Q: An arginine sits on a strand of this target, a DUF3224 domain-containing protein from Gammaproteobacteria, beside a hydrophobic patch. How does the starting nanobody meet it?

Target: MKASGTFDINLDPQNDAFAPVGRIIIDKTYLGDLSGSGIGQMISKRTPDGHAAYAAIEEFNGELNGKSGGFTLLHQGLMSADSQQLHIQIIEGSGHGDLVGISGTLDIIQSEQSHSYQLHFELSED

Starting nanobody: EVQLVESGGGLVQPGGSLRLSCAASGRTFNPNDMGWFRQAPGKGRELVASIIIRDGDTYYPDSVEGRFTISRDNAKRMVYLQMNSLRAEDTAVYYCAAGIFGVNRRFYYYWGQGTQVTVSS

Predicted structure:
């Protein structure tokens, strides 16, 4: 199954003194087939030659195609100026409310004017 | 609301210099990093410099190696781009942007409206 739409994102860097890896609070607003909020924490590092990596845990709460509930996303990403490899997946067992049993992956599609997503998901009966 | 406002663009001869400024405003705005991008006619936006705001660490792509310098004044919420040894191919609209990671435009979420830099004789 597919769900698509856009999101707005706010980033709130944290001051973790003496930590070598930056930590950021993520606050997304999802619009479209997902409607709600994504609140998460991210750590990241950039290398001197322009490569970067991040990892994040993001908690979605809201609606998916009118079904109320939430789930947890695990993010990992590698990037350079010209490329990115993102893997964003629903943590199995994290679904709650009407979304119990959800699994899947999230793709992020960016343009100059919008941040879009596609969620590829399944709802299992267990 | 987050606002980024660029200034300092203009017309300059080849070999000349310009200094661009970016003023950031917004009570809750606390970016992880800021960068300068440029967009020549018919091309996409290209990163030319970025800086991690908290520690001052900088990154430059090879295309501007040794000619451009990004700097910051955190107290004034200002970021600067010093452009030296300008060439005709540096002609573009220059954008200030804020985001994360400091390398990939996909992860810059706040953008200014741009300032024109024209390098011609």
């Amino acid at each position: 199954m597919k769900a698509s739409g856009t999101f707005d994102i706010n980033l709130d860097p944290q001051n973790d003194a003496f930590a070598p890896v930056g930590r950021i609070i993520i606050d997304k607003t999802y619009l479209g087939d997902l409607s709600g909020s994504g609140i998460g924490q991210m750590i990241s590092k950039r290398t001197p030659d322009g490569h970067a990596a991040y990892a994040a845990i993001e908690e979605f709460n809201g609606e998916l195609n009118g079904k109320s509930g939430g789930f947890t996303l695990l993010h990992q990403g590698l990037m350079s100026a010209d490329s990115q490899q993102l893997h964003i997946q629903i943590i199995e067992g994290s679904g709650h409310g009407d979304l119990v049993g959800i699994s899947g992956t999230l793709d992020i599609i960016q343009s100059e004017q919008s941040h879009s997503y596609q969620l590829h998901f399944e709802l299992s009966e267990d | 609301e987050v606002q980024l406002v660029e200034s300092g663009g203009g017309l300059v001869q080849p070999g000349g210099s310009l200094r661009l400024s970016c003023a950031a405003s917004g009570r809750t705005f606390n970016p992880n990093d800021m960068g300068w991008f440029r967009q020549a006619p018919g091309k996409g936006r290209e990163l030319v410099a970025s800086i991690i705001i908290r520690d001052g660490d900088t990154y430059y792509p090879d295309s501007v190696e040794g000619r451009f310098t990004i700097s910051r004044d955190n107290a004034k919420r200002m970021v600067y781009l010093q452009m030296n040894s300008l060439r005709a191919e540096d002609t573009a609209v220059y954008y200030c942007a804020a985001g994360i990671f400091g390398v990939n435009r996909r992860f810059y979420y706040y953008w200014g409206q741009g300032t024109q830099v024209t390098v011609s004789s």

A: That is target Arg46, which the binder's CDR2 and CDR3 loops both contact. Numbering is sequential along each chain, not by an antibody scheme. Every structure and effect on binding here is computed rather than measured.

Q: Take S50D/R54Q/N104Y. Binder Ser50 hydrogen-bonds to target Arg46, Arg54 grazes target Gln14 and Asn15, and Asn104 hydrogen-bonds to target Ser80, Ser83 and Gln84. Is predicted binding stronger or weaker?

A: Much weaker, with no reliable pose. Lost hydrogen bonds may be responsible, but the mutations cannot be separated.

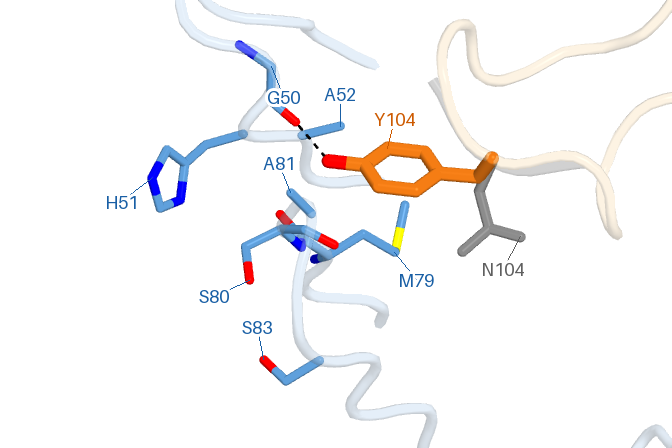
N104Y near target Met79, Ser80 and Ser83, with the old side chain gray, the new one orange and target residues blue. Each close-up shows one of several predicted models, with close polar atoms joined by dashes; the text goes by what most predictions agree on, which may be fewer bonds.

Q: In D57S/I100L/F107G, binder Asp57 has a salt bridge to target Arg46, Ile100 touches target Leu11 and Met42, and Phe107 covers target Met79 and Leu86. Does the fit improve?

A: No, predicted binding worsens. Ser57 keeps only a backbone hydrogen bond, Leu100 shifts toward target Ile24, and Gly107 makes no lasting contact. A new bridge from binder Asp33 to target Arg46 apparently cannot compensate.

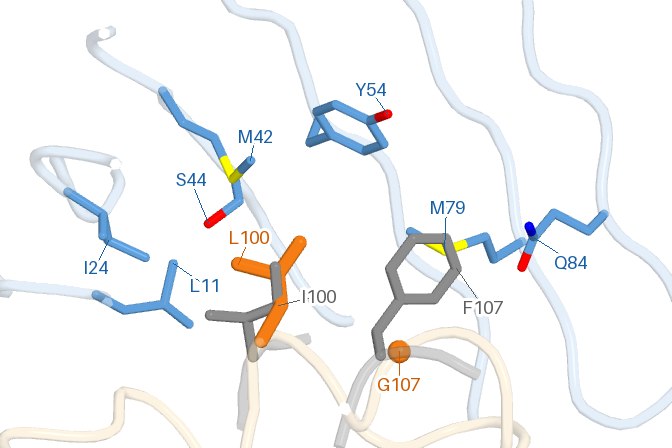
I100L and F107G near target Leu11, Ile24, Met42 and Met79.

Q: What is your verdict on I52V/D57E, where both original residues contact target Arg46?

A: Unfavourable; predicted binding goes down. Val52 still touches the arginine, but the salt bridge passes from position 57 to binder Asp33. Glutamate keeps the charge yet may be too long.

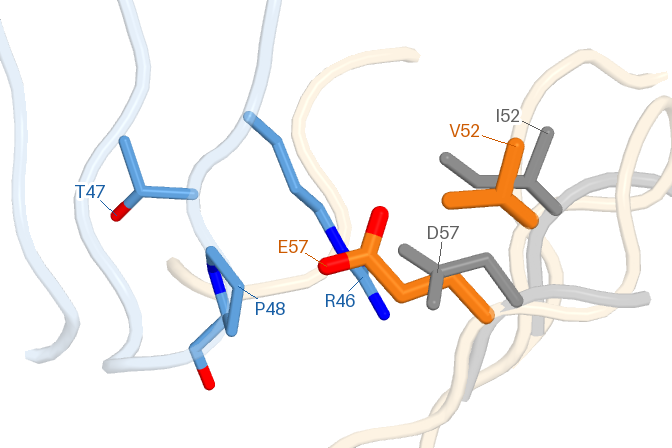
D57E and I52V beside target Arg46.

Q: S50R/F101R replaces a partner of target Arg46 and the ring lying against target Met42, Ser44, Tyr54 and Met79. Stronger or weaker?

A: Much weaker in the prediction, with no trustworthy placement. Plausibly one new arginine repels the target's, while the other puts charge in a largely hydrophobic patch.

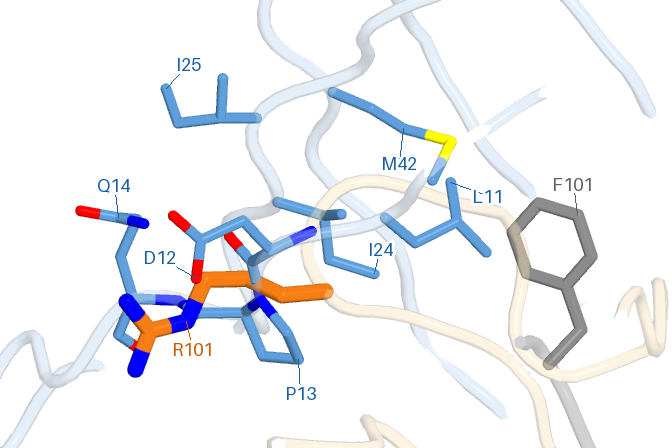
F101R laid onto the earlier design's pose, with target Leu11, Ile24 and Met42.

Q: Before I100M/Y110W, binder Ile100 touches target Leu11 and Met42, and Tyr110 hydrogen-bonds to target Ile9 and Asn10. Does complementarity improve?

A: Yes, predicted binding improves, and this becomes the parent sequence for subsequent mutations. Met100 keeps both partners, while Trp110 trades the hydrogen bonds for contact with target Leu11. Better hydrophobic packing is a likely reason, from either mutation or both.

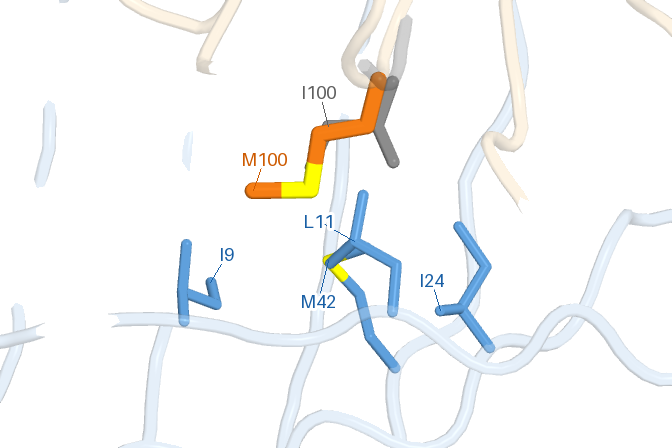
I100M among target Ile9, Leu11, Ile24 and Met42.

Q: N30S/Y59S/R106K alters binder Asn30, on target Asp12 and Pro13; Tyr59, on target Arg46, Asp49 and Gly50; and Arg106, on target Gln84 and Gln110. Your verdict?

A: Unfavourable; modelled binding falls below the parent sequence's. Lys106 still holds target Gln110, but both serines scarcely reach the target. Losing the tyrosine's cover over the arginine may matter.

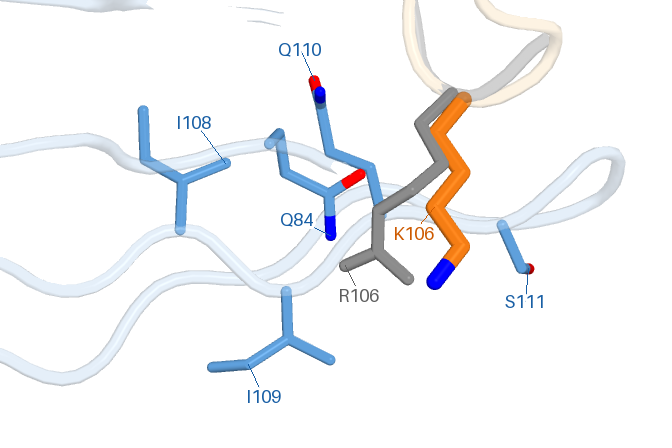
R106K near target Gln84 and Gln110.

Q: S50P/I52S/F101I changes two partners of target Arg46 and the ring on the hydrophobic patch. Which word fits, stronger or weaker?

A: Weaker, as predicted. Pro50 touches the arginine without a hydrogen bond, and Ser52 hardly reaches it. Ile101 gains target Ala52 but loses target Met42 and Tyr54, so both areas probably loosen.

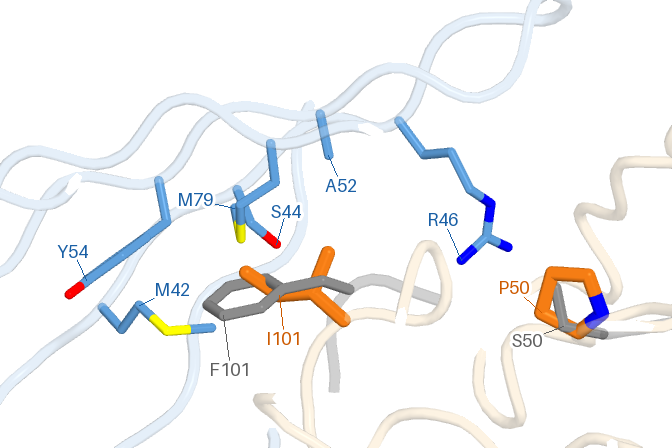
F101I and S50P with target Met42, Arg46, Tyr54 and Met79.

Q: For T28D/N32K/S50A, binder Thr28 brushes target Asn10, Asn32 rests on target Ile24, and Ser50 bonds to target Arg46. Is the interface a better match?

A: No, predicted binding worsens greatly, leaving the pose uncertain. Alanine lacks serine's hydroxyl, and lysine may sit poorly against isoleucine.

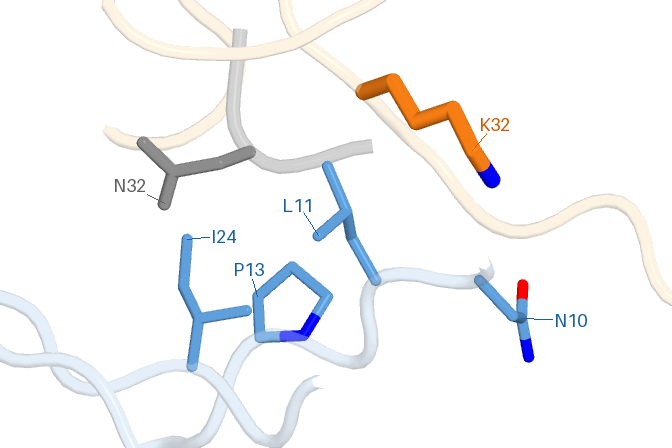
N32K near target Leu11, Pro13 and Ile24.

Q: How do you judge N30L/N104D/R105H? Binder Asn30 meets target Asp12 and Pro13, Asn104 bonds to target Ser80, Ser83 and Gln84, and Arg105 pairs with target Glu112.

A: Unfavourable; expected binding drops. Leu30 has no stable partner, Asp104 loses the hydrogen bonds, and His105 touches the glutamate without a salt bridge. Aspartate's inability to donate bonds to backbone carbonyls could contribute.

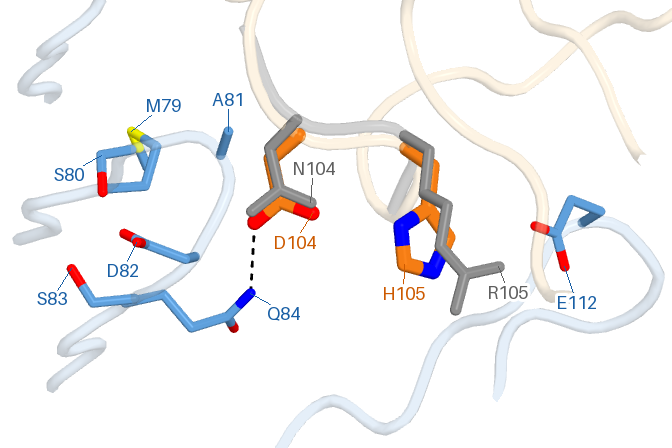
N104D and R105H near target Ser80, Ser83 and Glu112.

Q: With R54F/M100W/V103H, binder Arg54 starts out skimming target Gln14, Val21 and Gly22, Met100 touches target Leu11 and Met42, and Val103 nestles among target Arg46, Gly50, Met79 and Ser80. Stronger or weaker?

A: Far weaker by prediction, without a dependable pose. The larger rings at binder positions 100 and 103 may simply not fit.

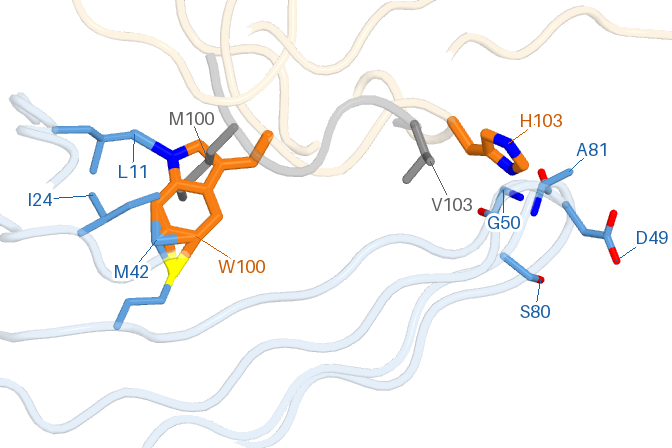
V103H and M100W with target Leu11, Met42, Gly50 and Ser80.

Q: I52A/D57S trims two side chains that hold target Arg46. Does that improve the fit?

A: No, computed binding worsens. Both replacements only graze the arginine, and binder Tyr59, Gly102 and Val103 lose it too, suggesting that these contacts support one another.

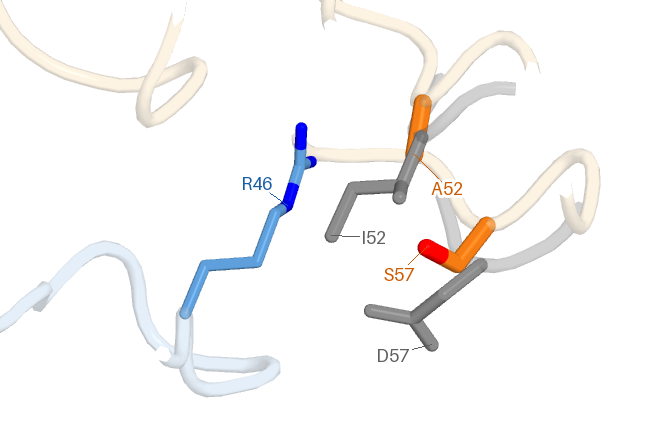
D57S and I52A beside target Arg46.

Q: N32L/V103D/Y109N changes binder Asn32 on target Ile24, Val103 between target Arg46 and Met79, and Tyr109 on target Ile9 and His115. What is the verdict?

A: Very unfavourable; predicted binding falls sharply and no convincing pose emerges. Burying aspartate may cost more than the nearby arginine repays, and losing the tyrosine ring may add to that.

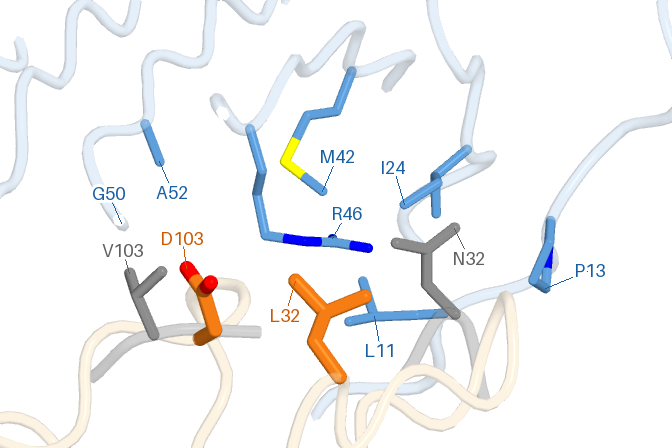
V103D and N32L with target Ile24, Arg46 and Gly50.

Q: D57G/F107Y/Y109R affects the salt bridge to target Arg46, the ring on target Met79 and Leu86, and the ring on target Ile9 and His115. Stronger or weaker?

A: Much weaker in the model, with the placement unresolved. Glycine cannot form the bridge, and added polarity probably suits neither ring's surroundings.

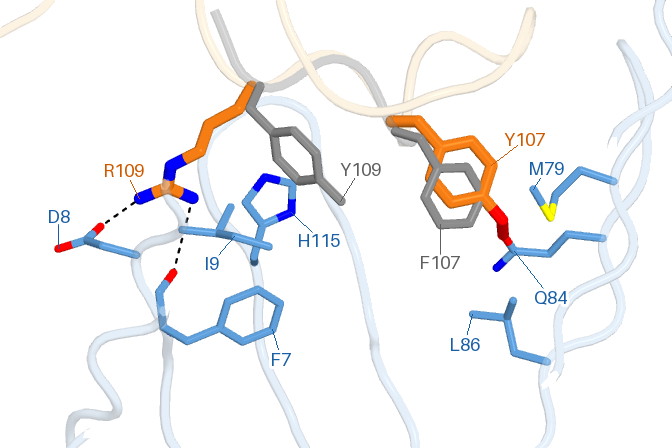
Y109R and F107Y near target Ile9, Met79, Leu86 and His115.

Q: In R54I/W110F, binder Arg54 has only glancing contacts, and Trp110 lies on target Leu11. Does complementarity improve?

A: No, predicted binding worsens. Ile54 reaches target Asn15, but Phe110 merely brushes target Ile9. The smaller ring may leave too much surface uncovered.

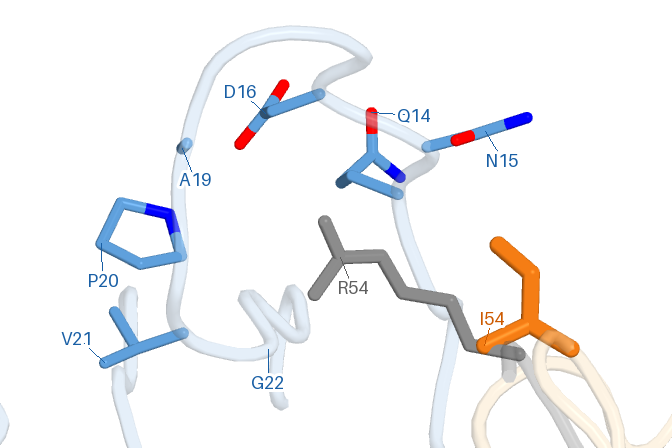
R54I near target Asn15, Val21 and Gly22.

Q: S50T/N104P changes the hydrogen-bonding partners of target Arg46 and of target Ser80, Ser83 and Gln84. Your judgement?

A: Strongly unfavourable; predicted binding goes far down. Thr50 hardly meets the arginine, and Pro104 rests on target Met79. Neither keeps its hydrogen bonds, which likely explains the loss.

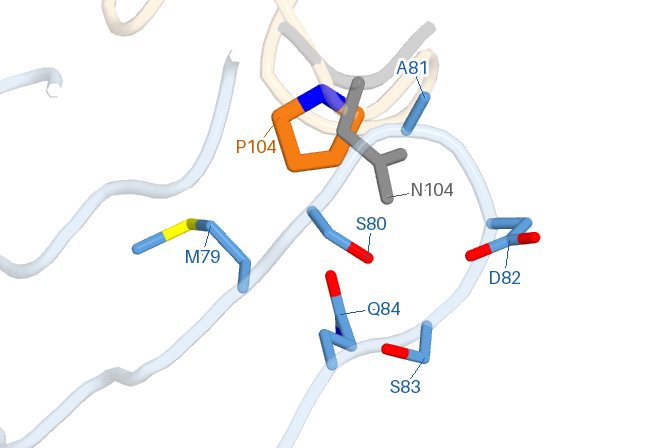
N104P beside target Met79, Ser80 and Ser83.

Q: For N30V/R54H/R106D, binder Asn30 contacts target Asp12 and Pro13, Arg54 skims target Gln14, Val21 and Gly22, and Arg106 meets target Gln84 and Gln110. Stronger or weaker?

A: Stronger in the prediction, so this becomes the parent sequence. His54 hydrogen-bonds to target Ala19's backbone and settles against target Val21 and Gly22. Asp106 keeps target Gln110 and hydrogen-bonds to target Gln84 in place of binder Asn104. Val30 makes little contact, so the other two seem likelier contributors, though neither is isolated.

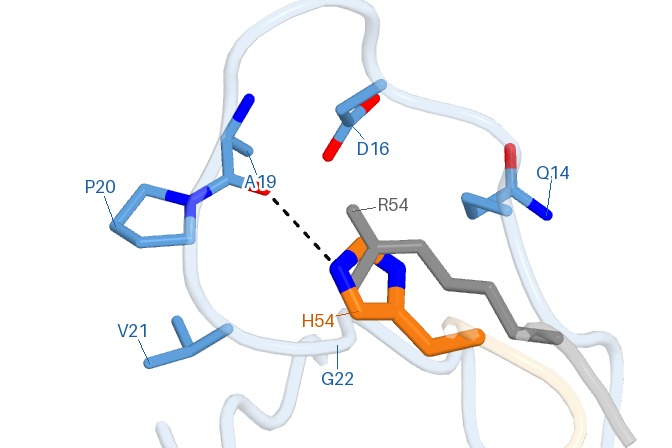
R54H near target Ala19, Val21 and Gly22.

Q: H54I/F101N replaces that histidine and the ring on target Met42, Ser44, Tyr54 and Met79. Does the fit improve?

A: No, modelled binding worsens. Ile54 touches target Asn15 instead of the histidine's partners, and Asn101 retains only target Met79. Either loss could account for it.

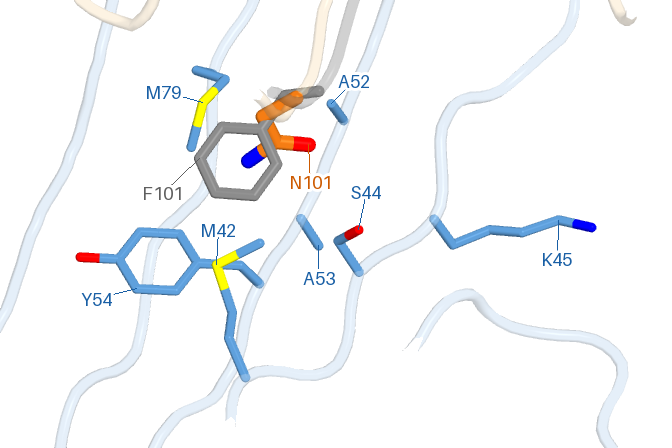
F101N among target Met42, Ser44, Tyr54 and Met79.

Q: Which design is best overall?

A: The one carrying I100M/Y110W and N30V/R54H/R106D. It is predicted to bind far better than the start, with a confidently modelled interface.

Its sequence: EVQLVESGGGLVQPGGSLRLSCAASGRTFVPNDMGWFRQAPGKGRELVASIIIHDGDTYYPDSVEGRFTISRDNAKRMVYLQMNSLRAEDTAVYYCAAGMFGVNRDFYYWWGQGTQVTVSS

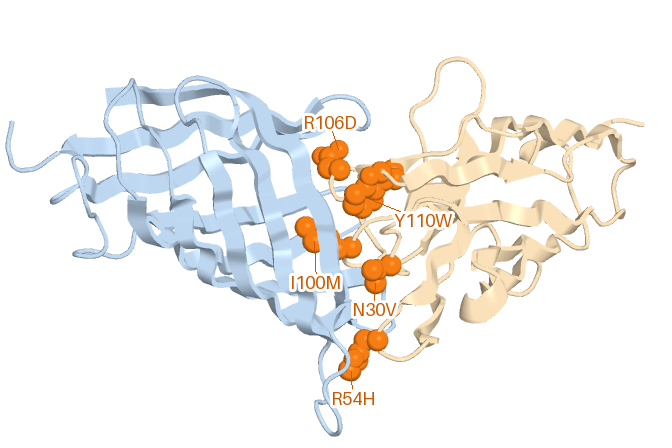
The final complex, with the target pale blue, the binder pale orange and side chains that differ from the start as orange spheres.

Q: What does this target want from a binder?

A: The predictions favour enclosing target Arg46 with binder Ser50's small hydroxyl, Asp57's short acidic side chain, Gly102's backbone and packing from Ile52, Tyr59 and Val103. On the hydrophobic strands, they favour a flexible Met100 and aromatic Phe101, Phe107, Tyr109 and Trp110 in the binder. Around these, they favour hydrogen bonds from binder His54, Asn104 and Asp106, and a positive Arg105 opposite target Glu112.

Because the mutations come in groups, single-position preferences remain inferences. Still, the predictions argue against trimming the arginine's partners, replacing binder Ser50 or Asn104, shrinking the CDR3 rings, or putting charge at binder positions 101 and 103.